# Side-chain variants of a minibinder against a PTS EIIA protein

The target was a PTS EIIA type-2 domain-containing protein from Vibrionaceae.

Target sequence: MKTVFHPEHILLDTTSTTQAEVFAFIAAKAHERGYVEDADAFAAGLQARELHGSTGLMGGMAIPHCKHGTVKHAGAFVVRFSHPIEWETMDEQPVTTVISLTIPESGDTDNLRMLGALSRCMMRKPFRDTLQSGNADDVQNAIASAIA

Starting binder sequence: NELRLYLFRIRLDDGYPKIRERVEANGGDVDVGRYEAPNYKVYLFAELDSKGKIDIYIVIVILYLDSMSEEERRELYEEAIEKARELVEELLR

Backbone model:
Amino acid sequence: MKTVFHPEHILLDTTSTTQAEVFAFIAAKAHERGYVEDADAFAAGLQARELHGSTGLMGGMAIPHCKHGTVKHAGAFVVRFSHPIEWETMDEQPVTTVISLTIPESGDTDNLRMLGALSRCMMRKPFRDTLQSGNADDVQNAIASAIA
Amino acid sequence: NELRLYLFRIRLDDGYPKIRERVEANGGDVDVGRYEAPNYKVYLFAELDSKGKIDIYIVIVILYLDSMSEEERRELYEEAIEKARELVEELLR
């Protein structure tokens, strides 16, 4: 049984410098953990979704997500970058951390609730601070509380 | 079905001292409005930036059903936007 979040979903990306590289990294990691069946399809899905409206929030955060047939399980991945990533954001600052969602084509009510809850919580600085620099237990507790 | 996220920012001038007091009393950011419906959710947040200005952030999440026509999708979007506008107007009153 795959959970939405697991401490192993906290990842450090030391190499990506562009949004496209970030999407490829996320997709590869989601595939490695069994959340998506086709990593290239999911990376392309993240890119296509982003073109329909930026997922950049503020305070160095974004919430890239994709609902796609290749997604086998709903998942949330916290990825921290060593390099600031150019991204259209509400406060015009680059992105240094994301929480990315794998969204299956089933369960639309739960998917709406999850995206809404996480987006709402990410507007608060303590929640963003926890995702950006918190330890695994704090991140786990924050995400579990947000999506309960 | 299709899940869509829409994000907006409104920069406030100095004419809203009650909003500033709420933000400062809550450590620099605070929830200032929300509305949840079966197919969409609207959230408003107020935040004090580093220059002492207040930003209002608007988050709208919409679930568009495959069974909806193009007109029904447009109507749902416009409903969500109007709800957001109503919440902002109430906040700024």

Binding was never measured; all structures and outcomes described here are computational predictions.

## Variant 1: p.Asn39Leu

The binder loop mutation p.Asn39Leu was predicted to be beneficial and became the running best. Both side chains only grazed target Leu112, although leucine may better suit that nonpolar neighbour. Binder Arg4 also gained a hydrogen bond to the backbone of target His52, so the benefit may have been indirect.

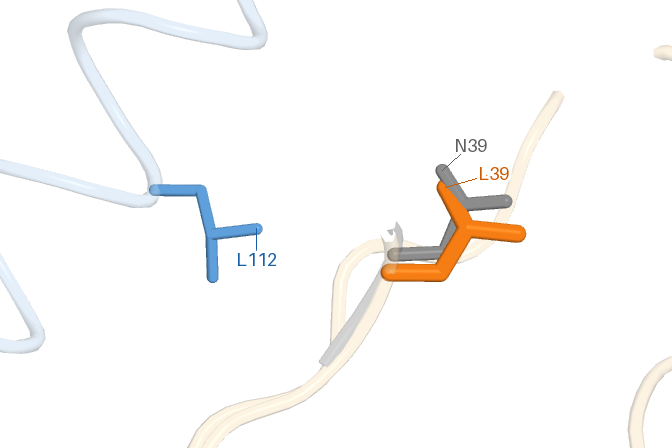
Close-up of p.Asn39Leu, with the old side chain in gray, the new one in orange and target Leu112 in blue. Dashes in these pictures mark polar contacts in a single prediction; the description keeps to bonds found in a majority of the models.

## Variant 2: p.Tyr43Glu

With p.Tyr43Glu, in strand 3, computed binding went down sharply. Tyrosine had rested against Gly116 and Arg120 in a target helix, where glycine leaves room for a ring. The variant could not be placed reliably on the target, so its contacts were unknown. A smaller, charged side chain presumably could not replace the aromatic surface.

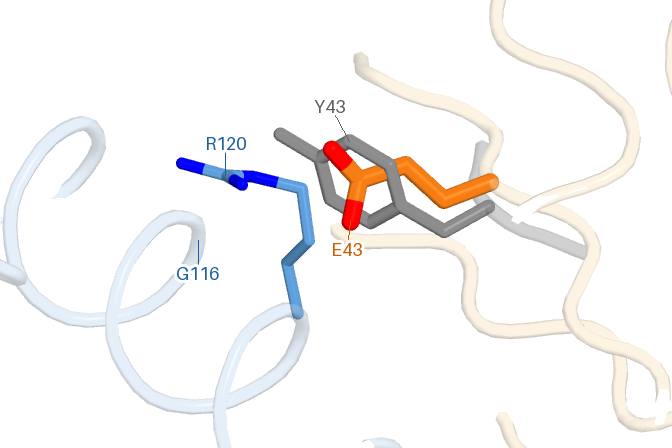
The p.Tyr43Glu site with target Gly116 and Arg120.

## Variant 3: p.Leu3Ile

In strand 1, p.Leu3Ile underperformed the running best in silico. Isoleucine kept leucine's contacts with target Asn111 and Leu112 but lost Leu115, and binder Tyr57 parted from target Met123. Branching closer to the backbone probably fitted this helical surface less well.

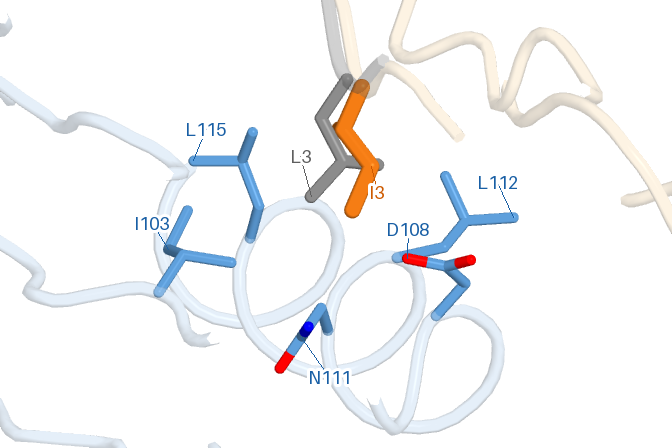
The p.Leu3Ile site with target Ile103, Asp108, Asn111, Leu112 and Leu115.

## Variant 4: p.Tyr57Val

The strand 4 mutation p.Tyr57Val was predicted to impair binding. Like tyrosine, valine touched target Met58, Met90 and Met123, although binder Arg34 lost contact with target Arg120. Methionines interact favorably with aromatic rings, and the small valine may have covered this patch less fully.

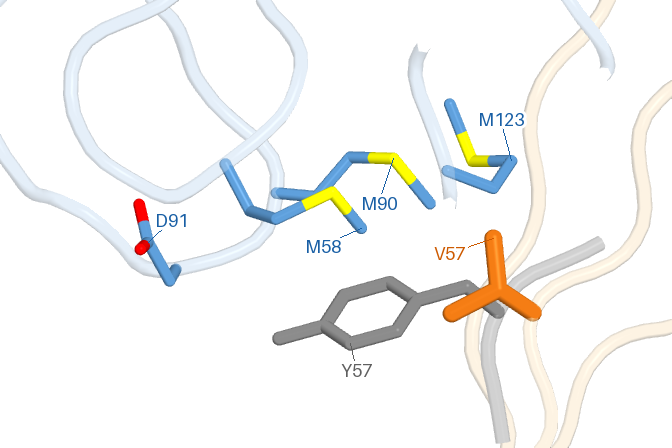
Target Met58, Met90, Asp91 and Met123 around p.Tyr57Val.

## Variant 5: p.Val59Leu

Also in strand 4, p.Val59Leu was predicted to be strongly deleterious. Valine had sat against target Met123, whereas leucine met Ser119 instead, and binder Leu5 lost contact with target His65. The longer side chain may have disturbed the seating of the whole sheet.

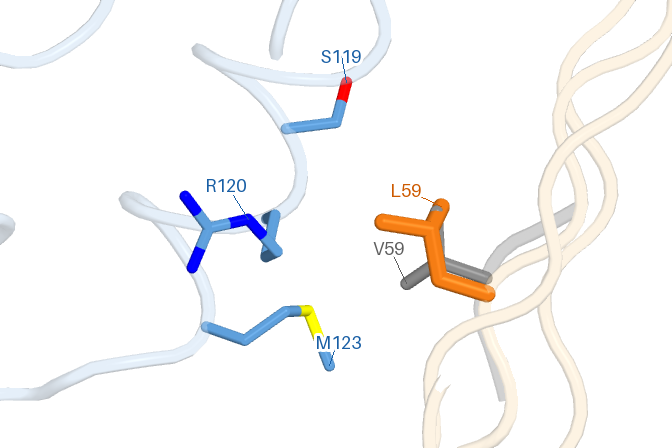
The p.Val59Leu site with target Ser119, Arg120 and Met123.

## Variant 6: p.Arg9Tyr

Computed binding fell steeply with p.Arg9Tyr in strand 1. Arginine had lain against target Met90 and hydrogen-bonded to its backbone, while tyrosine hardly reached it. Elsewhere, binder Asp29 lost a backbone hydrogen bond to target Arg124, and target Arg120 traded its contact with binder Arg34 for a salt bridge with binder Asp31. The likeliest cost was the loss of a long, flexible hydrogen-bond donor at the Met90 loop.

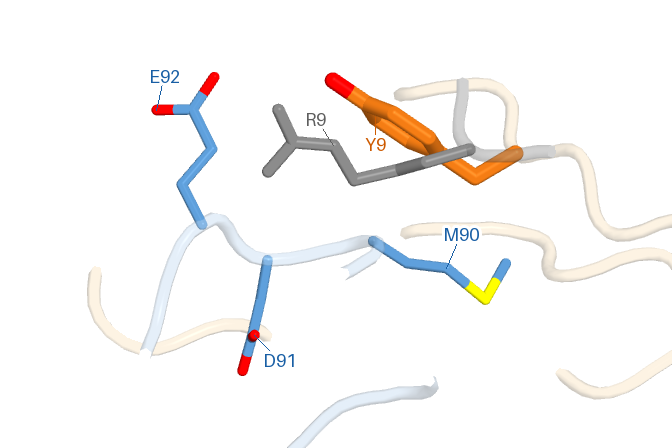
Target Met90, Asp91 and Glu92 beside p.Arg9Tyr.

## Variant 7: p.Asp29Tyr

The strand 2 variant p.Asp29Tyr underperformed in silico. Aspartate had engaged target Arg124 through packing, a salt bridge and a backbone hydrogen bond. Tyrosine leaned on target Arg124 and Pro126 without those polar interactions, and the added packing apparently did not compensate.

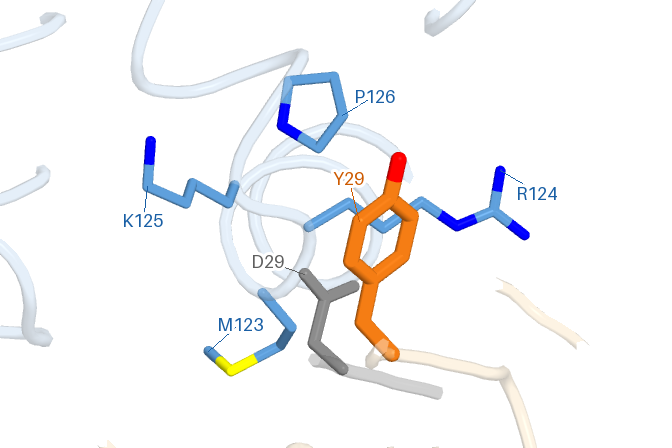
The p.Asp29Tyr site with target Met123, Arg124, Lys125 and Pro126.

## Variant 8: p.Arg34Ala

In strand 2, p.Arg34Ala was predicted to improve binding greatly, and it joined p.Asn39Leu in the running best. Binder Arg34 had pressed a positive charge against target Arg120. Alanine made only marginal contact there, and binder Asp31 formed a salt bridge with that target arginine. Shortening the side chain probably replaced repulsion with attraction. The same bridge had appeared in variant 6, so it did not guarantee a gain by itself.

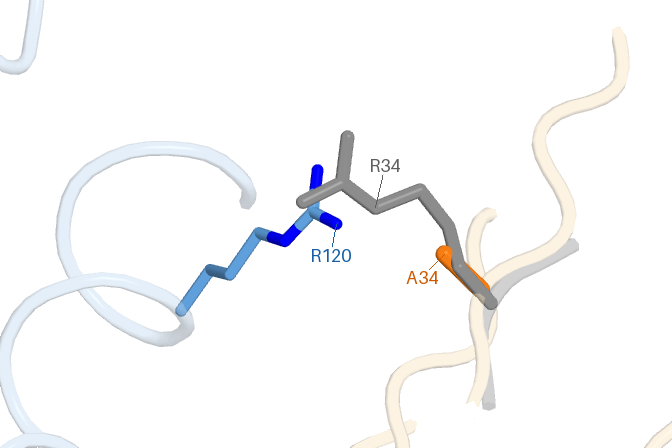
Target Arg120 beside p.Arg34Ala.

## Variant 9: p.Val61Tyr

Relative to the new running best, p.Val61Tyr in strand 4 was predicted to be deleterious. Valine had nestled against target Leu112 and Leu115. Tyrosine instead met target Gly116 and Ser119 and hydrogen-bonded to the backbone at Gly116 and Arg120. Binder Glu36 gained a salt bridge with target Arg120, but binder Leu5, Lys41 and Tyr43 lost their respective contacts with target His65, Leu112 and Gly116. The new polar interactions seemingly could not repay the disrupted packing.

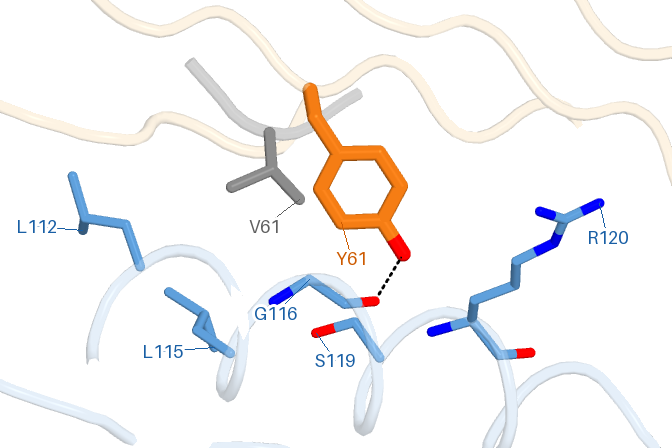
The p.Val61Tyr site with target Leu112, Leu115, Gly116, Ser119 and Arg120.

## Variant 10: p.Leu39Trp

The loop mutation p.Leu39Trp was predicted to be neutral and was not kept. Tryptophan, like leucine, only brushed target Leu112, while binder Leu3 exchanged target Ile103 for Leu115. The large ring appeared to find little extra surface to cover.

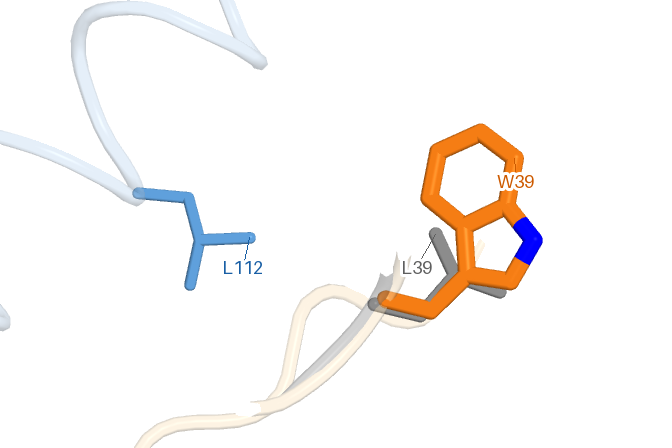
Target Leu112 beside p.Leu39Trp.

## Variant 11: p.Phe45Asn

Computed binding went up with p.Phe45Asn in strand 3, and the mutation was added to the running best. Phenylalanine had touched target Arg120, Met123 and Arg124, whereas asparagine retained only Met123. Lost contacts did not explain the gain, but a small polar amide may suit this arginine-flanked spot better than a bulky hydrophobic ring.

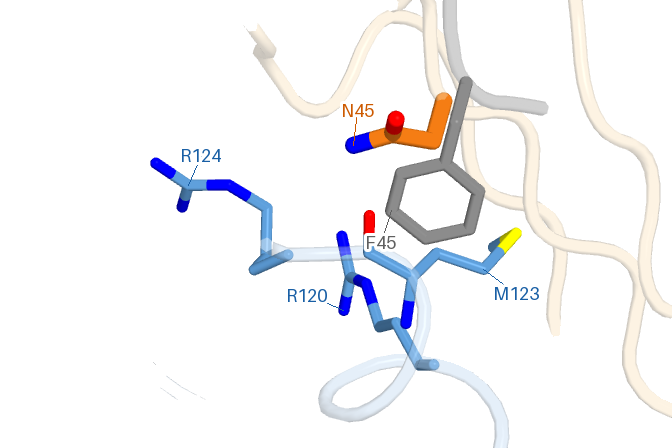
The p.Phe45Asn site with target Arg120, Met123 and Arg124.

## Variant 12: p.Val61Met

The strand 4 mutation p.Val61Met was predicted to impair binding. Methionine gave up valine's contacts with target Leu112 and Leu115 for Gly116. Binder Asp29 gained a backbone hydrogen bond to target Arg124 and binder Tyr57 reached target Asp91, but binder Leu3 and Leu5 lost target Ile103 and His65, respectively. Together with variant 9, this suggested that the target's leucines favor a compact partner here.

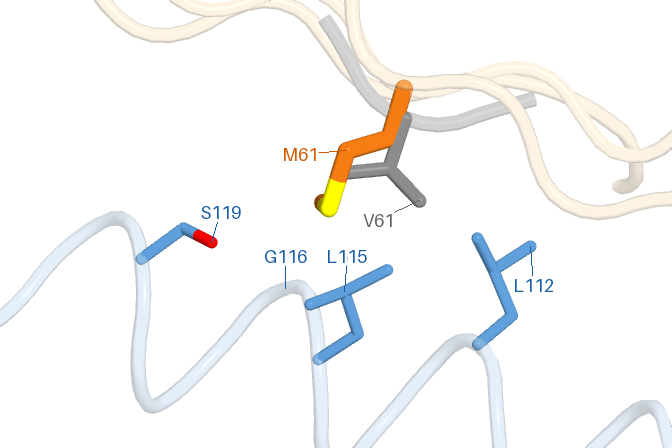
Target Leu112, Leu115, Gly116 and Ser119 around p.Val61Met.

## Variant 13: p.Leu39Asp

With p.Leu39Asp in the loop, computed binding was essentially unchanged, and leucine stayed. Aspartate also made only glancing contact with target Leu112. Tolerance of a charge here argued against hydrophobicity as the explanation for variant 1.

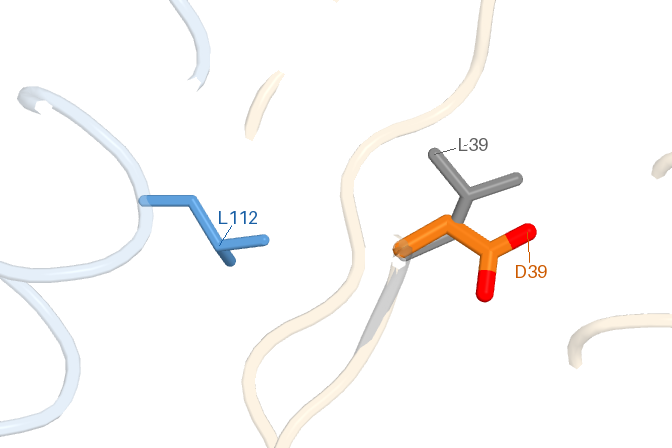
The p.Leu39Asp site with target Leu112.

## Variant 14: p.Leu7Ser

In strand 1, p.Leu7Ser roughly matched the running best in silico and was not adopted. Leucine had touched target Thr55 and Met90, and the small, polar serine kept only Met90. New packing of binder Arg4 against target His52, and of binder Val61 against target Gly116, may have offset any loss.

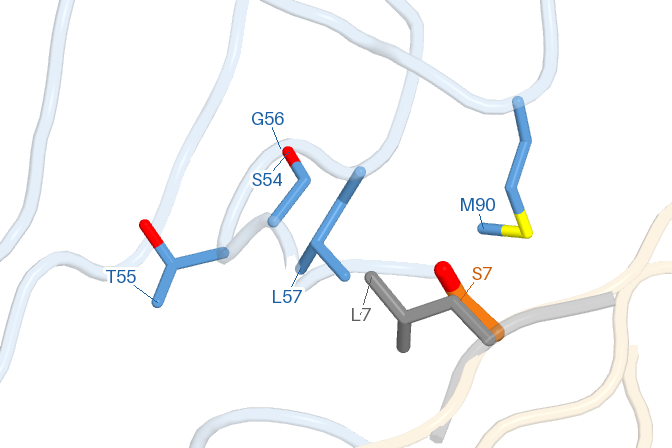
Target Ser54, Thr55, Gly56, Leu57 and Met90 around p.Leu7Ser.

## Variant 15: p.Asp29Glu

The strand 2 mutation p.Asp29Glu was predicted to be neutral, so aspartate remained. Glutamate still touched target Arg124 but lost aspartate's salt bridge to it and the hydrogen bond to the backbone of target Lys125. Binder Asp31 took over the pairing with Arg124, plausibly compensating, while binder Leu3 shifted from target Ile103 to Leu115.

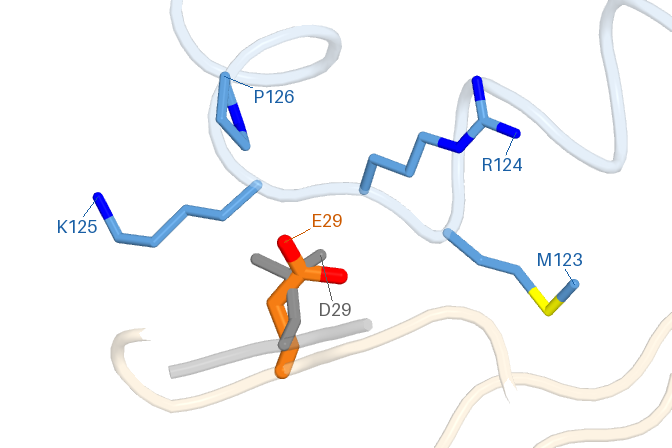
The p.Asp29Glu site with target Met123, Arg124, Lys125 and Pro126.

## Variant 16: p.Asp29Ser

Computed binding held steady with p.Asp29Ser, which was not carried forward. Serine gave up the packing and salt bridge with target Arg124 but hydrogen-bonded to the target backbone at Met123 as well as Lys125. Binder Asp31 again paired with target Arg124, suggesting that position 29 needed no charge when a neighbour supplied it.

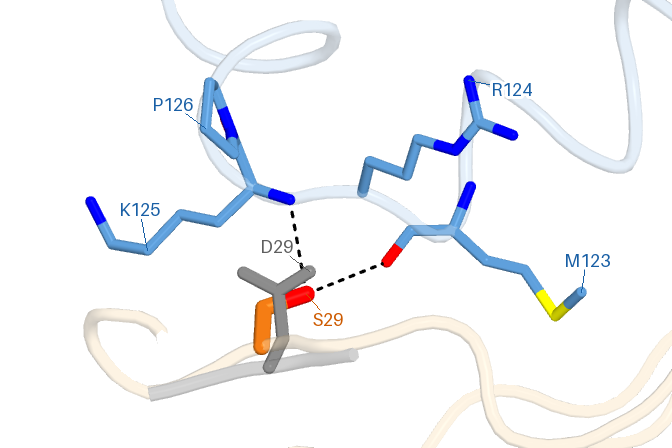
Target Met123, Arg124, Lys125 and Pro126 around p.Asp29Ser.

## Variant 17: p.Leu7Ala

The strand 1 mutation p.Leu7Ala was predicted to be neutral and was set aside. Alanine kept contact with target Met90 but not Thr55, and binder Val61 reached target Gly116. Binder Leu5 also lost target His65, so that loss alone was unlikely to explain variants 5, 9 and 12.

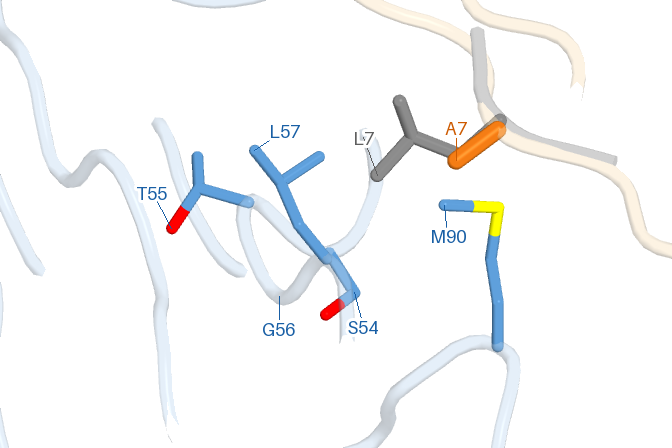
The p.Leu7Ala site with target Ser54, Thr55, Gly56, Leu57 and Met90.

## Variant 18: p.Leu7Met

In silico, p.Leu7Met performed on a par with the running best and did not replace it. Methionine added target Gly56 and Leu57 to leucine's contacts with Thr55 and Met90, and binder Val61 again met target Gly116. Since neither more nor less contact changed the outcome, packing from position 7 against this target loop probably contributed little.

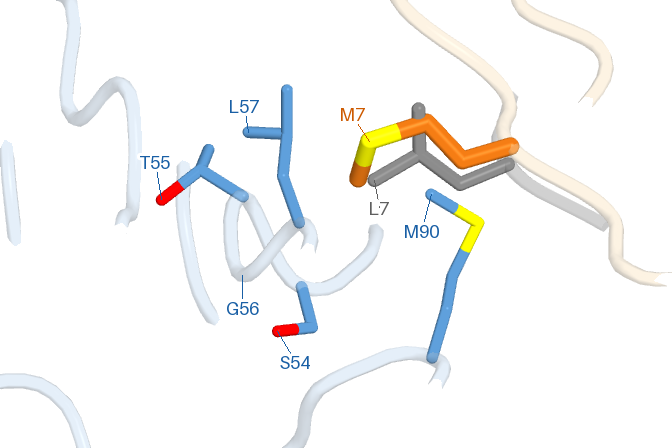
Target Ser54, Thr55, Gly56, Leu57 and Met90 around p.Leu7Met.

## The design and the target's preferences

The best design overall was variant 11, carrying p.Arg34Ala + p.Asn39Leu + p.Phe45Asn. It far outperformed the starting binder in silico, and its interface was predicted with confidence.

Final binder sequence: NELRLYLFRIRLDDGYPKIRERVEANGGDVDVGAYEAPLYKVYLNAELDSKGKIDIYIVIVILYLDSMSEEERRELYEEAIEKARELVEELLR

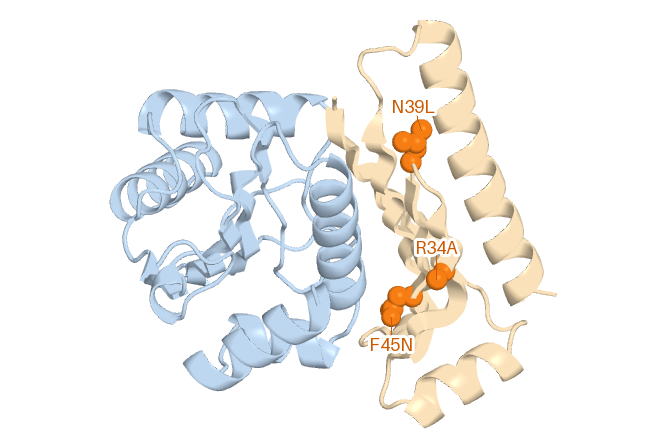
The final complex, with the target in pale blue, the binder in pale orange and side chains that differ from the start as orange spheres.

The predictions favored a binder sheet fitted closely to the target's helical face. Aliphatic shape appeared to matter: leucine was preferred at binder position 3, beside target Asn111 and Leu112, and compact valines at 59 and 61, against target Leu112, Leu115, Ser119 and Met123. Tyrosines were favored at binder position 43, over target Gly116 and Arg120, and at 57, against the target's methionines. Binder Arg9 was preferred for reaching the backbone of target Met90.

Near target Arg120 and Arg124, the predictions favored a small, uncharged residue at binder position 34, a small polar one at 45, and aspartate, glutamate or serine at 29, with binder Asp31 available for salt bridges. Binder positions 7 and 39 tolerated varied side chains, although leucine outperformed asparagine at 39.

The changes to avoid, according to the predictions, were a positive charge at binder position 34, larger side chains at 59 or 61, isoleucine at 3, aromatic rings at 9, 29 or 45, and removal of the rings at 43 or 57.